The target is an Immunity protein 63 domain-containing protein from Bacteroidota. Its site spans helices, strands and loops, with exposed aromatic side chains set among charged ones.

Target sequence: MEKFLSTKEIARKILDIVHEKLGVVSIPIEFDCPKDTSKEGTYVFSENNIYHYMFIEKGKIRFDNKYTSLFDISYIILKDVISPIAKDYEFKNRNDKQDFRRIWFSKELDLWTLFGEDFYERAKQEMDEILLNHPYIDE

The starting binder, an 81-residue helical miniprotein: NSLNRLLNYILRQRPYMNPEELKEAIKELKEDIKEYKDRGKKEELSDDEKLAVEQGKVYLKFIKKFYKVEKAKDEAKKAAQ

Here is the predicted structure of the unmutated complex.
Amino acid sequence: MEKFLSTKEIARKILDIVHEKLGVVSIPIEFDCPKDTSKEGTYVFSENNIYHYMFIEKGKIRFDNKYTSLFDISYIILKDVISPIAKDYEFKNRNDKQDFRRIWFSKELDLWTLFGEDFYERAKQEMDEILLNHPYIDE
Amino acid sequence: NSLNRLLNYILRQRPYMNPEELKEAIKELKEDIKEYKDRGKKEELSDDEKLAVEQGKVYLKFIKKFYKVEKAKDEAKKAAQ
Repeated sequence: MEKFLSTKEIARKILDIVHEKLGVVSIPIEFDCPKDTSKEGTYVFSENNIYHYMFIEKGKIRFDNKYTSLFDISYIILKDVISPIAKDYEFKNRNDKQDFRRIWFSKELDLWTLFGEDFYERAKQEMDEILLNHPYIDE
Repeated sequence: NSLNRLLNYILRQRPYMNPEELKEAIKELKEDIKEYKDRGKKEELSDDEKLAVEQGKVYLKFIKKFYKVEKAKDEAKKAAQ
């Protein structure tokens, strides 16, 4: 049976692996349950056998996504680290004649390979579904 | 910074937004870009904030193009009903 991790255990696991694989020493996520909506940011916490992924912006909870598996919450956290890195790479390597998602998705998938086949395949599946509904549009 | 957070959120969520949600997201992004640019006239922005403004302006163009396509699809669907 899968064991539910505490907020601290998730934080340690995530910070250790992003440091090992990407050399990242900090990430833009608070591993804590917010007391109110006054402090903006992304929050991850474990409470009552539910993993929470919460975004607070402009005094409002934009969303509070709930997960019951460590894989699902880990995927979402890692995506918050990986996807902006790939976005920054795309920005520096832009090809104005093609859809920006070509470079963005390609770089993001390369980074996902560092985290194992299971995460890579989940990211690939999500991108394939997006592209089925929203094909690339080149200039 | 708050502009970068909003930009990343919109880029992640735009495939799942309807035209009205996209229109509001574009408005919010425009307002945040303006706020950062206006503050930059009074005080120097950090390197991260400068990058977020540059990225915001560039990716806003793609978000607007995506909006126009999704709005046209929605209008065509309603006209066929």

All structures and effects on binding here are computational predictions, not measurements. Edits always refer to the binder, and each variant is built on, and compared with, the best design so far.

Binder Tyr16 grazes target Glu126 and Ile130, while binder Leu51 and Phe66 rest on target Phe91 and His134, respectively. True or false: Y16W+L51F+F66M strengthens binding? False; predicted binding gets weaker. The new Phe51 and Met66 keep the same partners, and Trp16 only brushes target Asn133. Binder Gln55 loses its hydrogen bond to target Asp88, which may contribute.

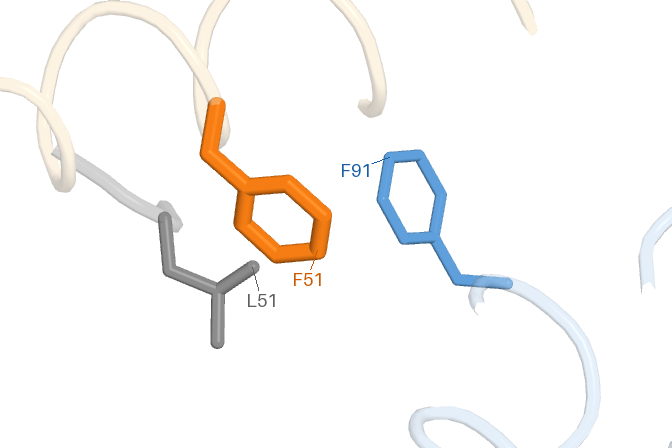
L51F beside target Phe91, with the old side chain gray, the new one orange and target residues blue. Dashes in these pictures mark polar contacts in a single prediction; only those that persist from model to model count as bonds in the text.

In helix 3, binder Tyr59 lies against target Lys87, Phe91 and Phe100 and hydrogen-bonds to Glu90 and the Lys87 backbone. Binder Glu70 touches target His134. What happens with Y59N+E70R? Predicted binding decreases sharply, and the binder cannot be placed reliably. Asparagine is probably too small to replace the ring, though either edit could be responsible.

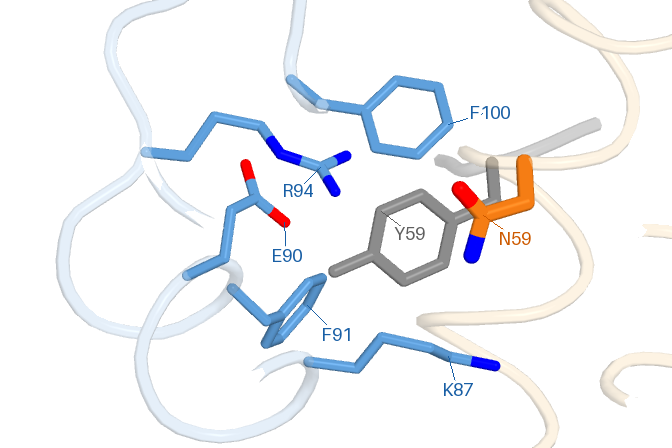
Y59N with target Lys87, Glu90, Phe91 and Phe100.

Binder Arg5 and Glu28 form salt bridges with target Glu40 and Arg62. Does R5D+E28A+Y59F, which also removes the binder's Tyr59 hydroxyl, bring stronger binding? No, modelled binding weakens greatly. The binder shifts, both bridges vanish, and its Phe59 only grazes target Phe100. Losing several polar anchors together is the likely cause.

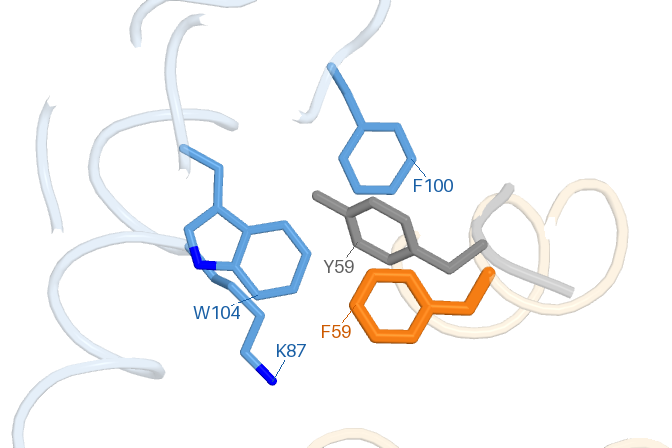
Y59F near target Lys87, Phe100 and Trp104, with the old binder laid onto the new pose.

Binder Glu24 has no lasting target contact, and Val58 sits against target Phe91 and Arg94. True or false: E24D+V58A strengthens binding? True, predicted binding improves, and both edits carry forward. Binder Ala58 touches only target Phe91. A smaller side chain may let helix 3 settle better, but neither edit is tested alone.

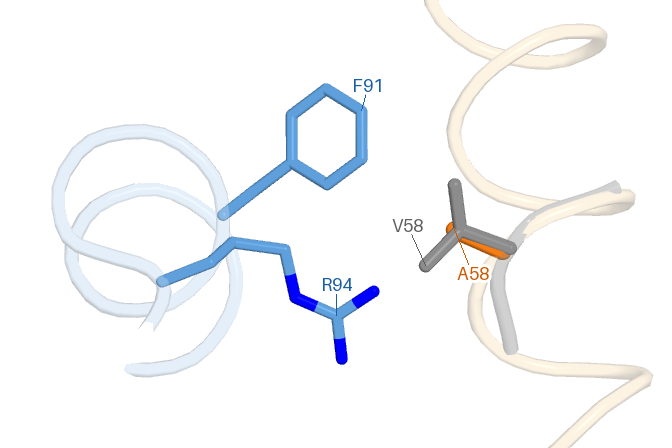
V58A beside target Phe91 and Arg94.

Binder Phe62 contacts target Asp99, Phe100 and Arg101, while binder Asp74 has no steady partner. How does binding respond to F62Y+D74Y? It is predicted to increase, and both edits are kept. Binder Tyr62 stays on target Phe100 and hydrogen-bonds to target Asp96. That bond plausibly helps, since the new Tyr74 finds no partner either.

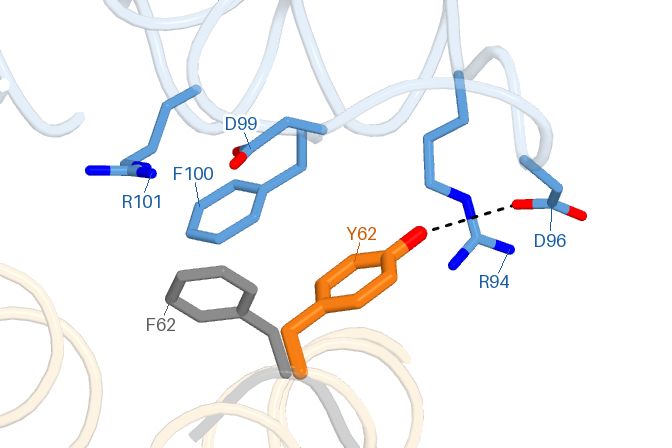
F62Y among target Asp96, Asp99, Phe100 and Arg101.

Binder Lys37 makes no stable contact, whereas Tyr62 bonds to target Asp96. Does K37E+Y62F bind more strongly than the best design so far? No, computed binding weakens. Binder Phe62 lies against target Phe100 and Arg101 but cannot make the hydrogen bond, a likely cost. Binder Leu11 and Arg14 also leave target Phe100.

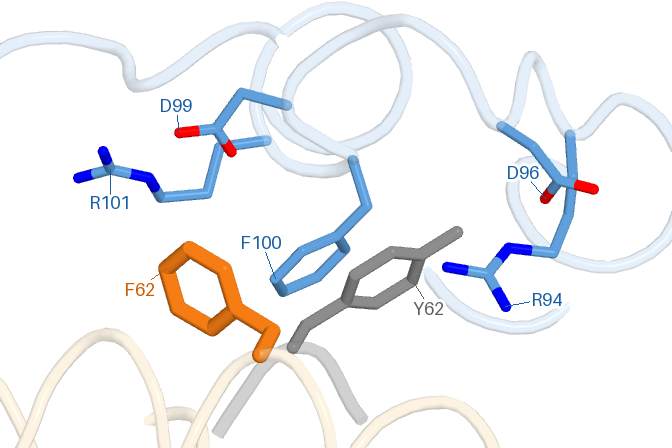
Y62F with target Asp96, Phe100 and Arg101.

Unlike Tyr62, binder Lys77 and Ala80 have no regular target partners. True or false: Y62F+K77R+A80L strengthens binding? False; predicted binding gets much weaker. Binder Phe62 keeps target Phe100 and loses Asp96, while the other two positions remain unengaged. The contacts do not explain so large a drop.

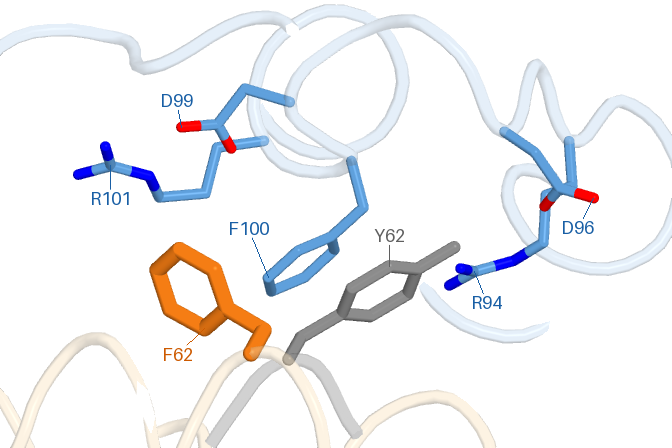
Y62F near target Asp96 and Phe100.

Binder Ala58 touches target Phe91, and the neighboring binder Tyr59 bonds to target Glu90 and the backbones of Lys87 and Phe91. What does A58W+Y59W do? Modelled binding decreases steeply. The new Trp58 reaches target Arg94 and Phe100, while binder Trp59 meets target Lys87, Phe100 and Trp104. Neither holds target Phe91, and the tyrosine's hydrogen bonds are gone, suggesting that two bulky rings fit poorly.

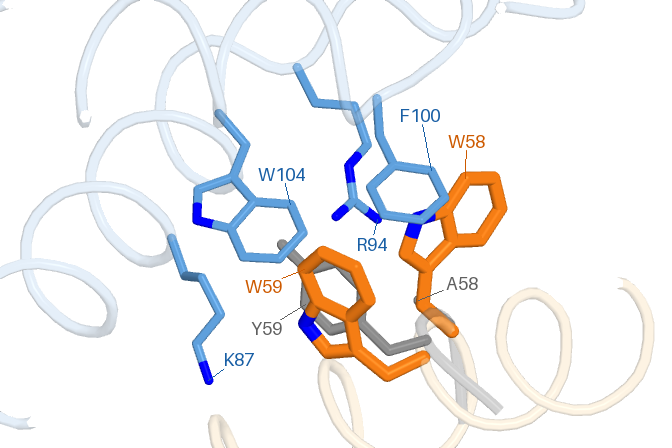
A58W+Y59W with target Lys87, Arg94, Phe100 and Trp104, the old binder laid onto the new pose.

In helix 1, binder Arg14 lies on target Phe100 near the positive Arg101. Binder Pro15 contacts target Ile130 and His134, and binder Phe66 also touches that histidine. Does R14K+P15V+F66E bring stronger binding? No, predicted binding weakens. In the binder, Lys14 retains the charge conflict, Val15 keeps both partners, and Glu66 scarcely reaches the histidine. Lost aromatic packing may account for the decline.

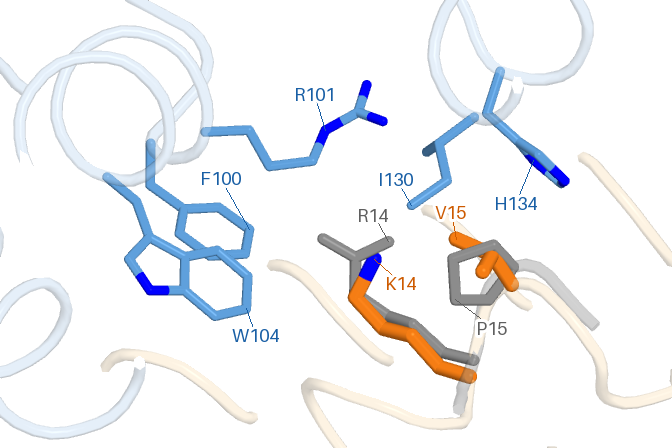
R14K+P15V with target Phe100, Arg101, Ile130 and His134.

Binder Glu54 skims target Phe91, and binder Ala58 rests against it. True or false: E54V+A58V strengthens binding? False; computed binding gets far weaker. Both valines touch that ring, but the binder loses hydrogen bonds from Tyr59 to the target's Phe91 backbone and from Pro15 to target His134. Branched side chains may disturb how the helix sits.

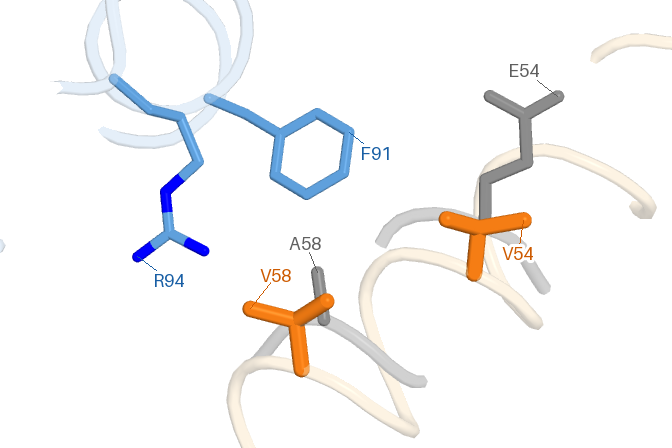
E54V+A58V beside target Phe91 and Arg94.

Binder Gln55 hydrogen-bonds to target Lys87 and Asp88, while binder Ala58 and Tyr62 engage target Phe91 and Asp96. What happens with Q55K+A58I+Y62F? Predicted binding falls heavily, leaving no dependable bound arrangement. Crowding and lost hydrogen bonds are plausible causes that cannot be separated.

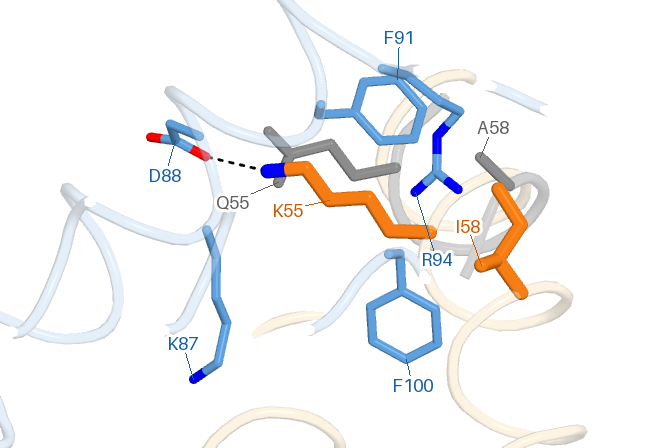
Q55K+A58I near target Lys87, Asp88 and Phe91.

Binder Arg14 and Tyr59 both touch target Phe100, and the tyrosine also bonds to target Glu90. Does R14Q+Y59N bring stronger binding? No, modelled binding weakens greatly, and the binder's placement is uncertain. Both variants with Y59N behave this way, which points to the missing tyrosine.

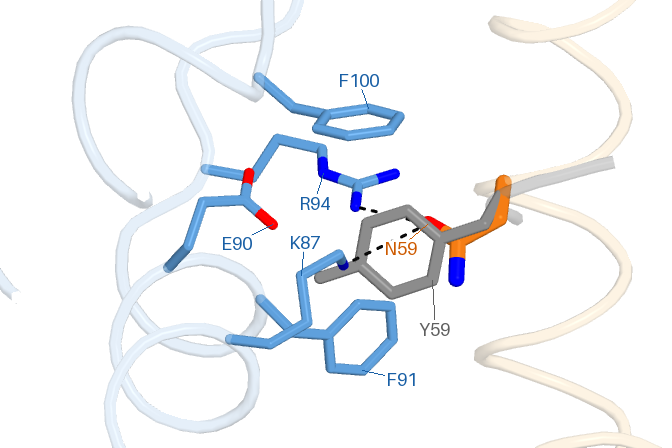
Y59N among target Lys87, Glu90, Phe91 and Phe100.

In the binder, Arg14 sits near target Arg101, Lys37 lacks a partner, and Tyr62 bonds to target Asp96. True or false: R14M+K37E+Y62F strengthens binding? True, predicted binding improves, and all three edits carry forward. Binder Met14 rests on target Phe100, and binder Phe62 contacts target Asp99, Phe100, Arg101 and Ile137. Because K37E+Y62F alone fares worse on the same background, R14M earns the credit. Methionine probably preserves nonpolar packing while removing repulsion from the target's arginine.

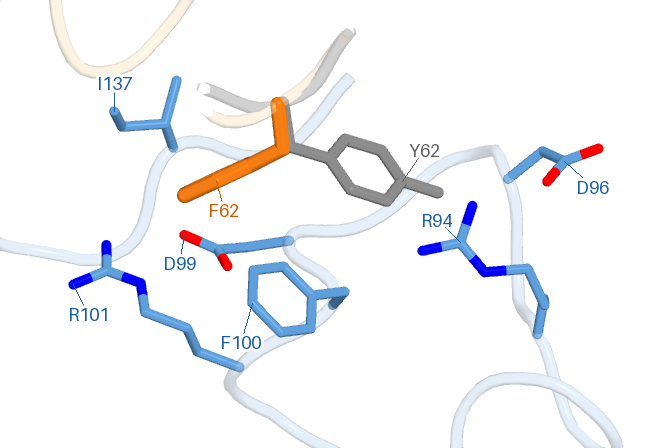
Y62F with target Asp99, Phe100, Arg101 and Ile137.

Binder Glu54 and Val69 touch target Phe91 and Ile137, respectively. What does E54D+V69I do to binding? It stays put in the prediction, so the edits are not kept. Both contacts persist, as might be expected of conservative changes.

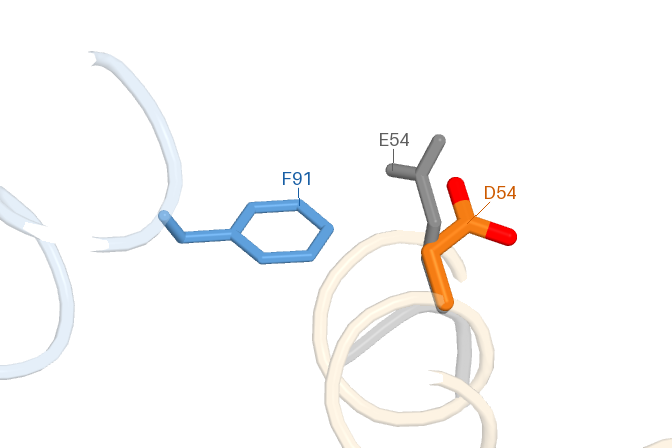
E54D beside target Phe91.

Binder Tyr9 lies on the target's strand residues Phe55 and Phe63, and binder Pro15 meets target Ile130 and His134. Does Y9A+P15A bring stronger binding? No; computed binding roughly matches the best design so far, which stands. Binder Ala15 preserves proline's contacts, while Ala9 loses its partners, suggesting that the ring contributes little.

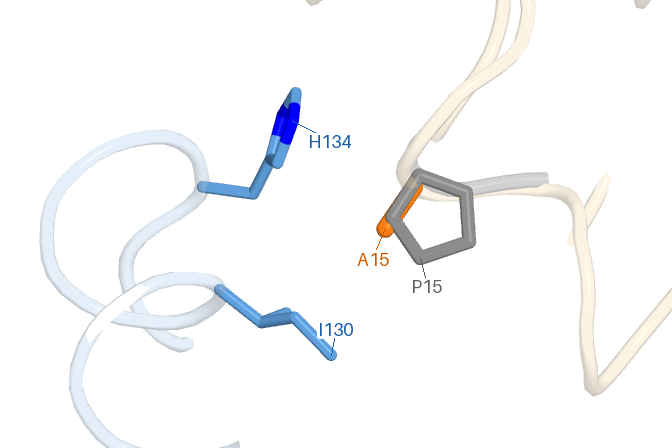
P15A with target Ile130 and His134.

Binder Tyr16 brushes target Glu126 and Ile130, binder Gln55 bonds to target Lys87 and Asp88, and binder Ala58 touches target Phe91. True or false: Y16N+Q55K+A58V strengthens binding? False; predicted binding gets weaker. The new Asn16 has no steady contact, and Val58 adds target Arg94. Binder Lys55 forms a salt bridge with target Asp88 but loses the bond to target Lys87. Helix 1 also sheds contacts, so poorer seating may outweigh the new bridge.

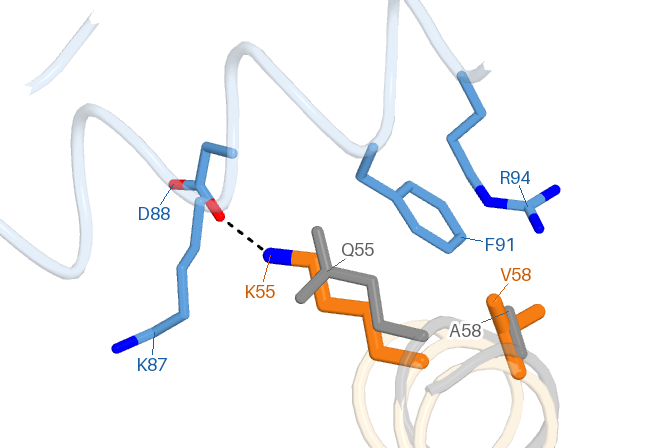
Q55K+A58V with target Lys87, Asp88, Phe91 and Arg94.

Binder Tyr9 covers target Phe55 and Phe63, and Glu28 in the binder's helix 2 pairs with target Arg62. What happens with Y9K+E28D? Modelled binding holds about level, and neither edit is retained. Binder Lys9 gains hydrogen bonds to target Thr42 and Tyr53 and a salt bridge to Asp80. Lost bridges to target Arg62 and Lys58, and less packing on Phe100, may offset those gains.

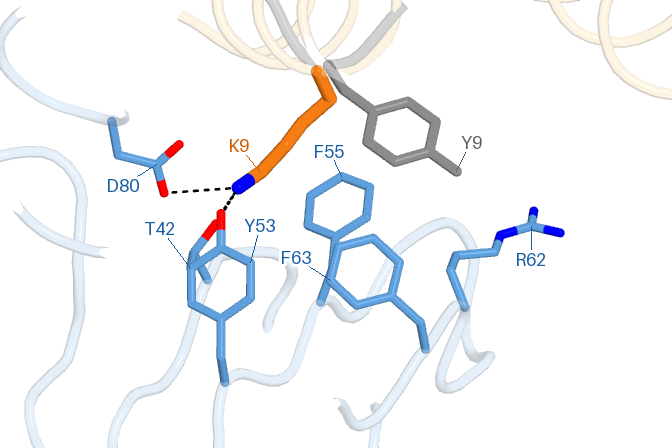
Y9K among target Thr42, Tyr53, Phe55 and Asp80.

Binder Tyr9 rests on the same two target rings, and binder Lys73 bonds to the backbone of target Asn133. Does Y9F+K73T bring stronger binding? No; predicted binding is about the same, and the best design so far remains. Binder Phe9 keeps both rings and adds target Arg62, while the new Thr73 disengages. Neither the hydroxyl nor the backbone bond appears essential.

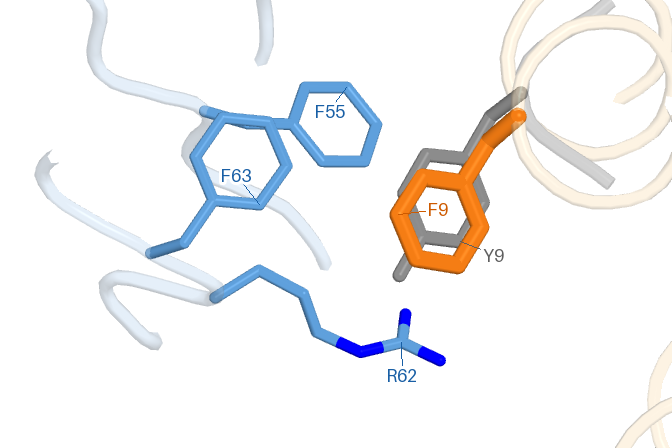
Y9F beside target Phe55, Arg62 and Phe63.

Binder Asn4 just reaches target Lys87, while binder Glu37 and Asp38 have no lasting contacts. True or false: N4D+E37K+D38E strengthens binding? False; computed binding is essentially unchanged, and the edits are dropped. Binder Asp4 gains a salt bridge with target Lys87, perhaps worth little because water competes for both charges.

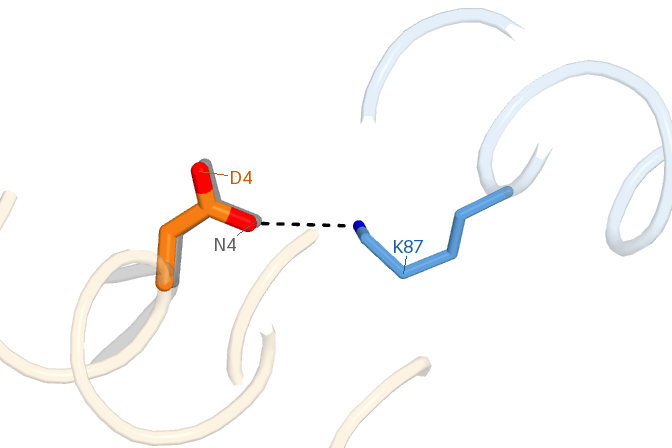
N4D beside target Lys87.

The best design overall comes from the R14M+K37E+Y62F variant and is predicted to bind far better than the start. Its net edits are R14M+E24D+K37E+V58A+D74Y, with position 62 back to phenylalanine.

Final sequence: NSLNRLLNYILRQMPYMNPEELKDAIKELKEDIKEYEDRGKKEELSDDEKLAVEQGKAYLKFIKKFYKVEKAKYEAKKAAQ

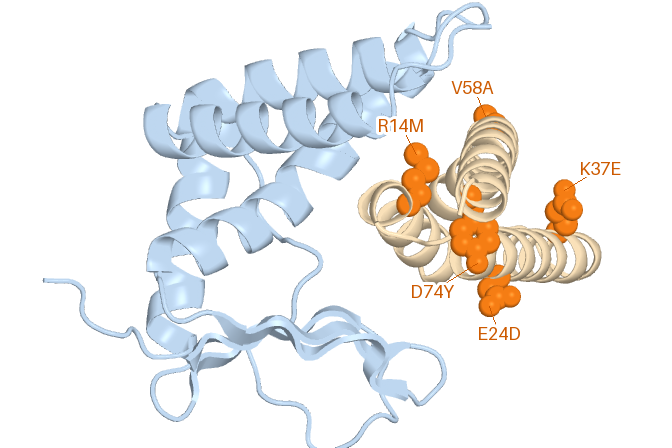
The final complex, with the target pale blue, the binder pale orange and side chains that differ from the start as orange spheres.

The predictions favor a binder that covers target Phe91 and Phe100 while satisfying the polar groups beside them. On binder helix 3, that means tyrosine at 59, offering both a ring and a hydroxyl for target Glu90, glutamine at 55 for target Lys87 and Asp88, and a small alanine at 58. Position 62 suits an aromatic ring, whose hydroxyl may help but is not required, and phenylalanine at 66 appears to suit target His134. On helix 1, the clearest preference is for neutral, nonpolar methionine at 14, against target Phe100 and near Arg101.

The predictions disfavor a positive charge at binder position 14, and also replacing Tyr59 or enlarging Ala58, although those two lessons rest on combined edits. Binder positions 4, 9, 69 and 73 tolerate the changes tried, and variants that add salt bridges from 4 or 9 bring no net predicted gain.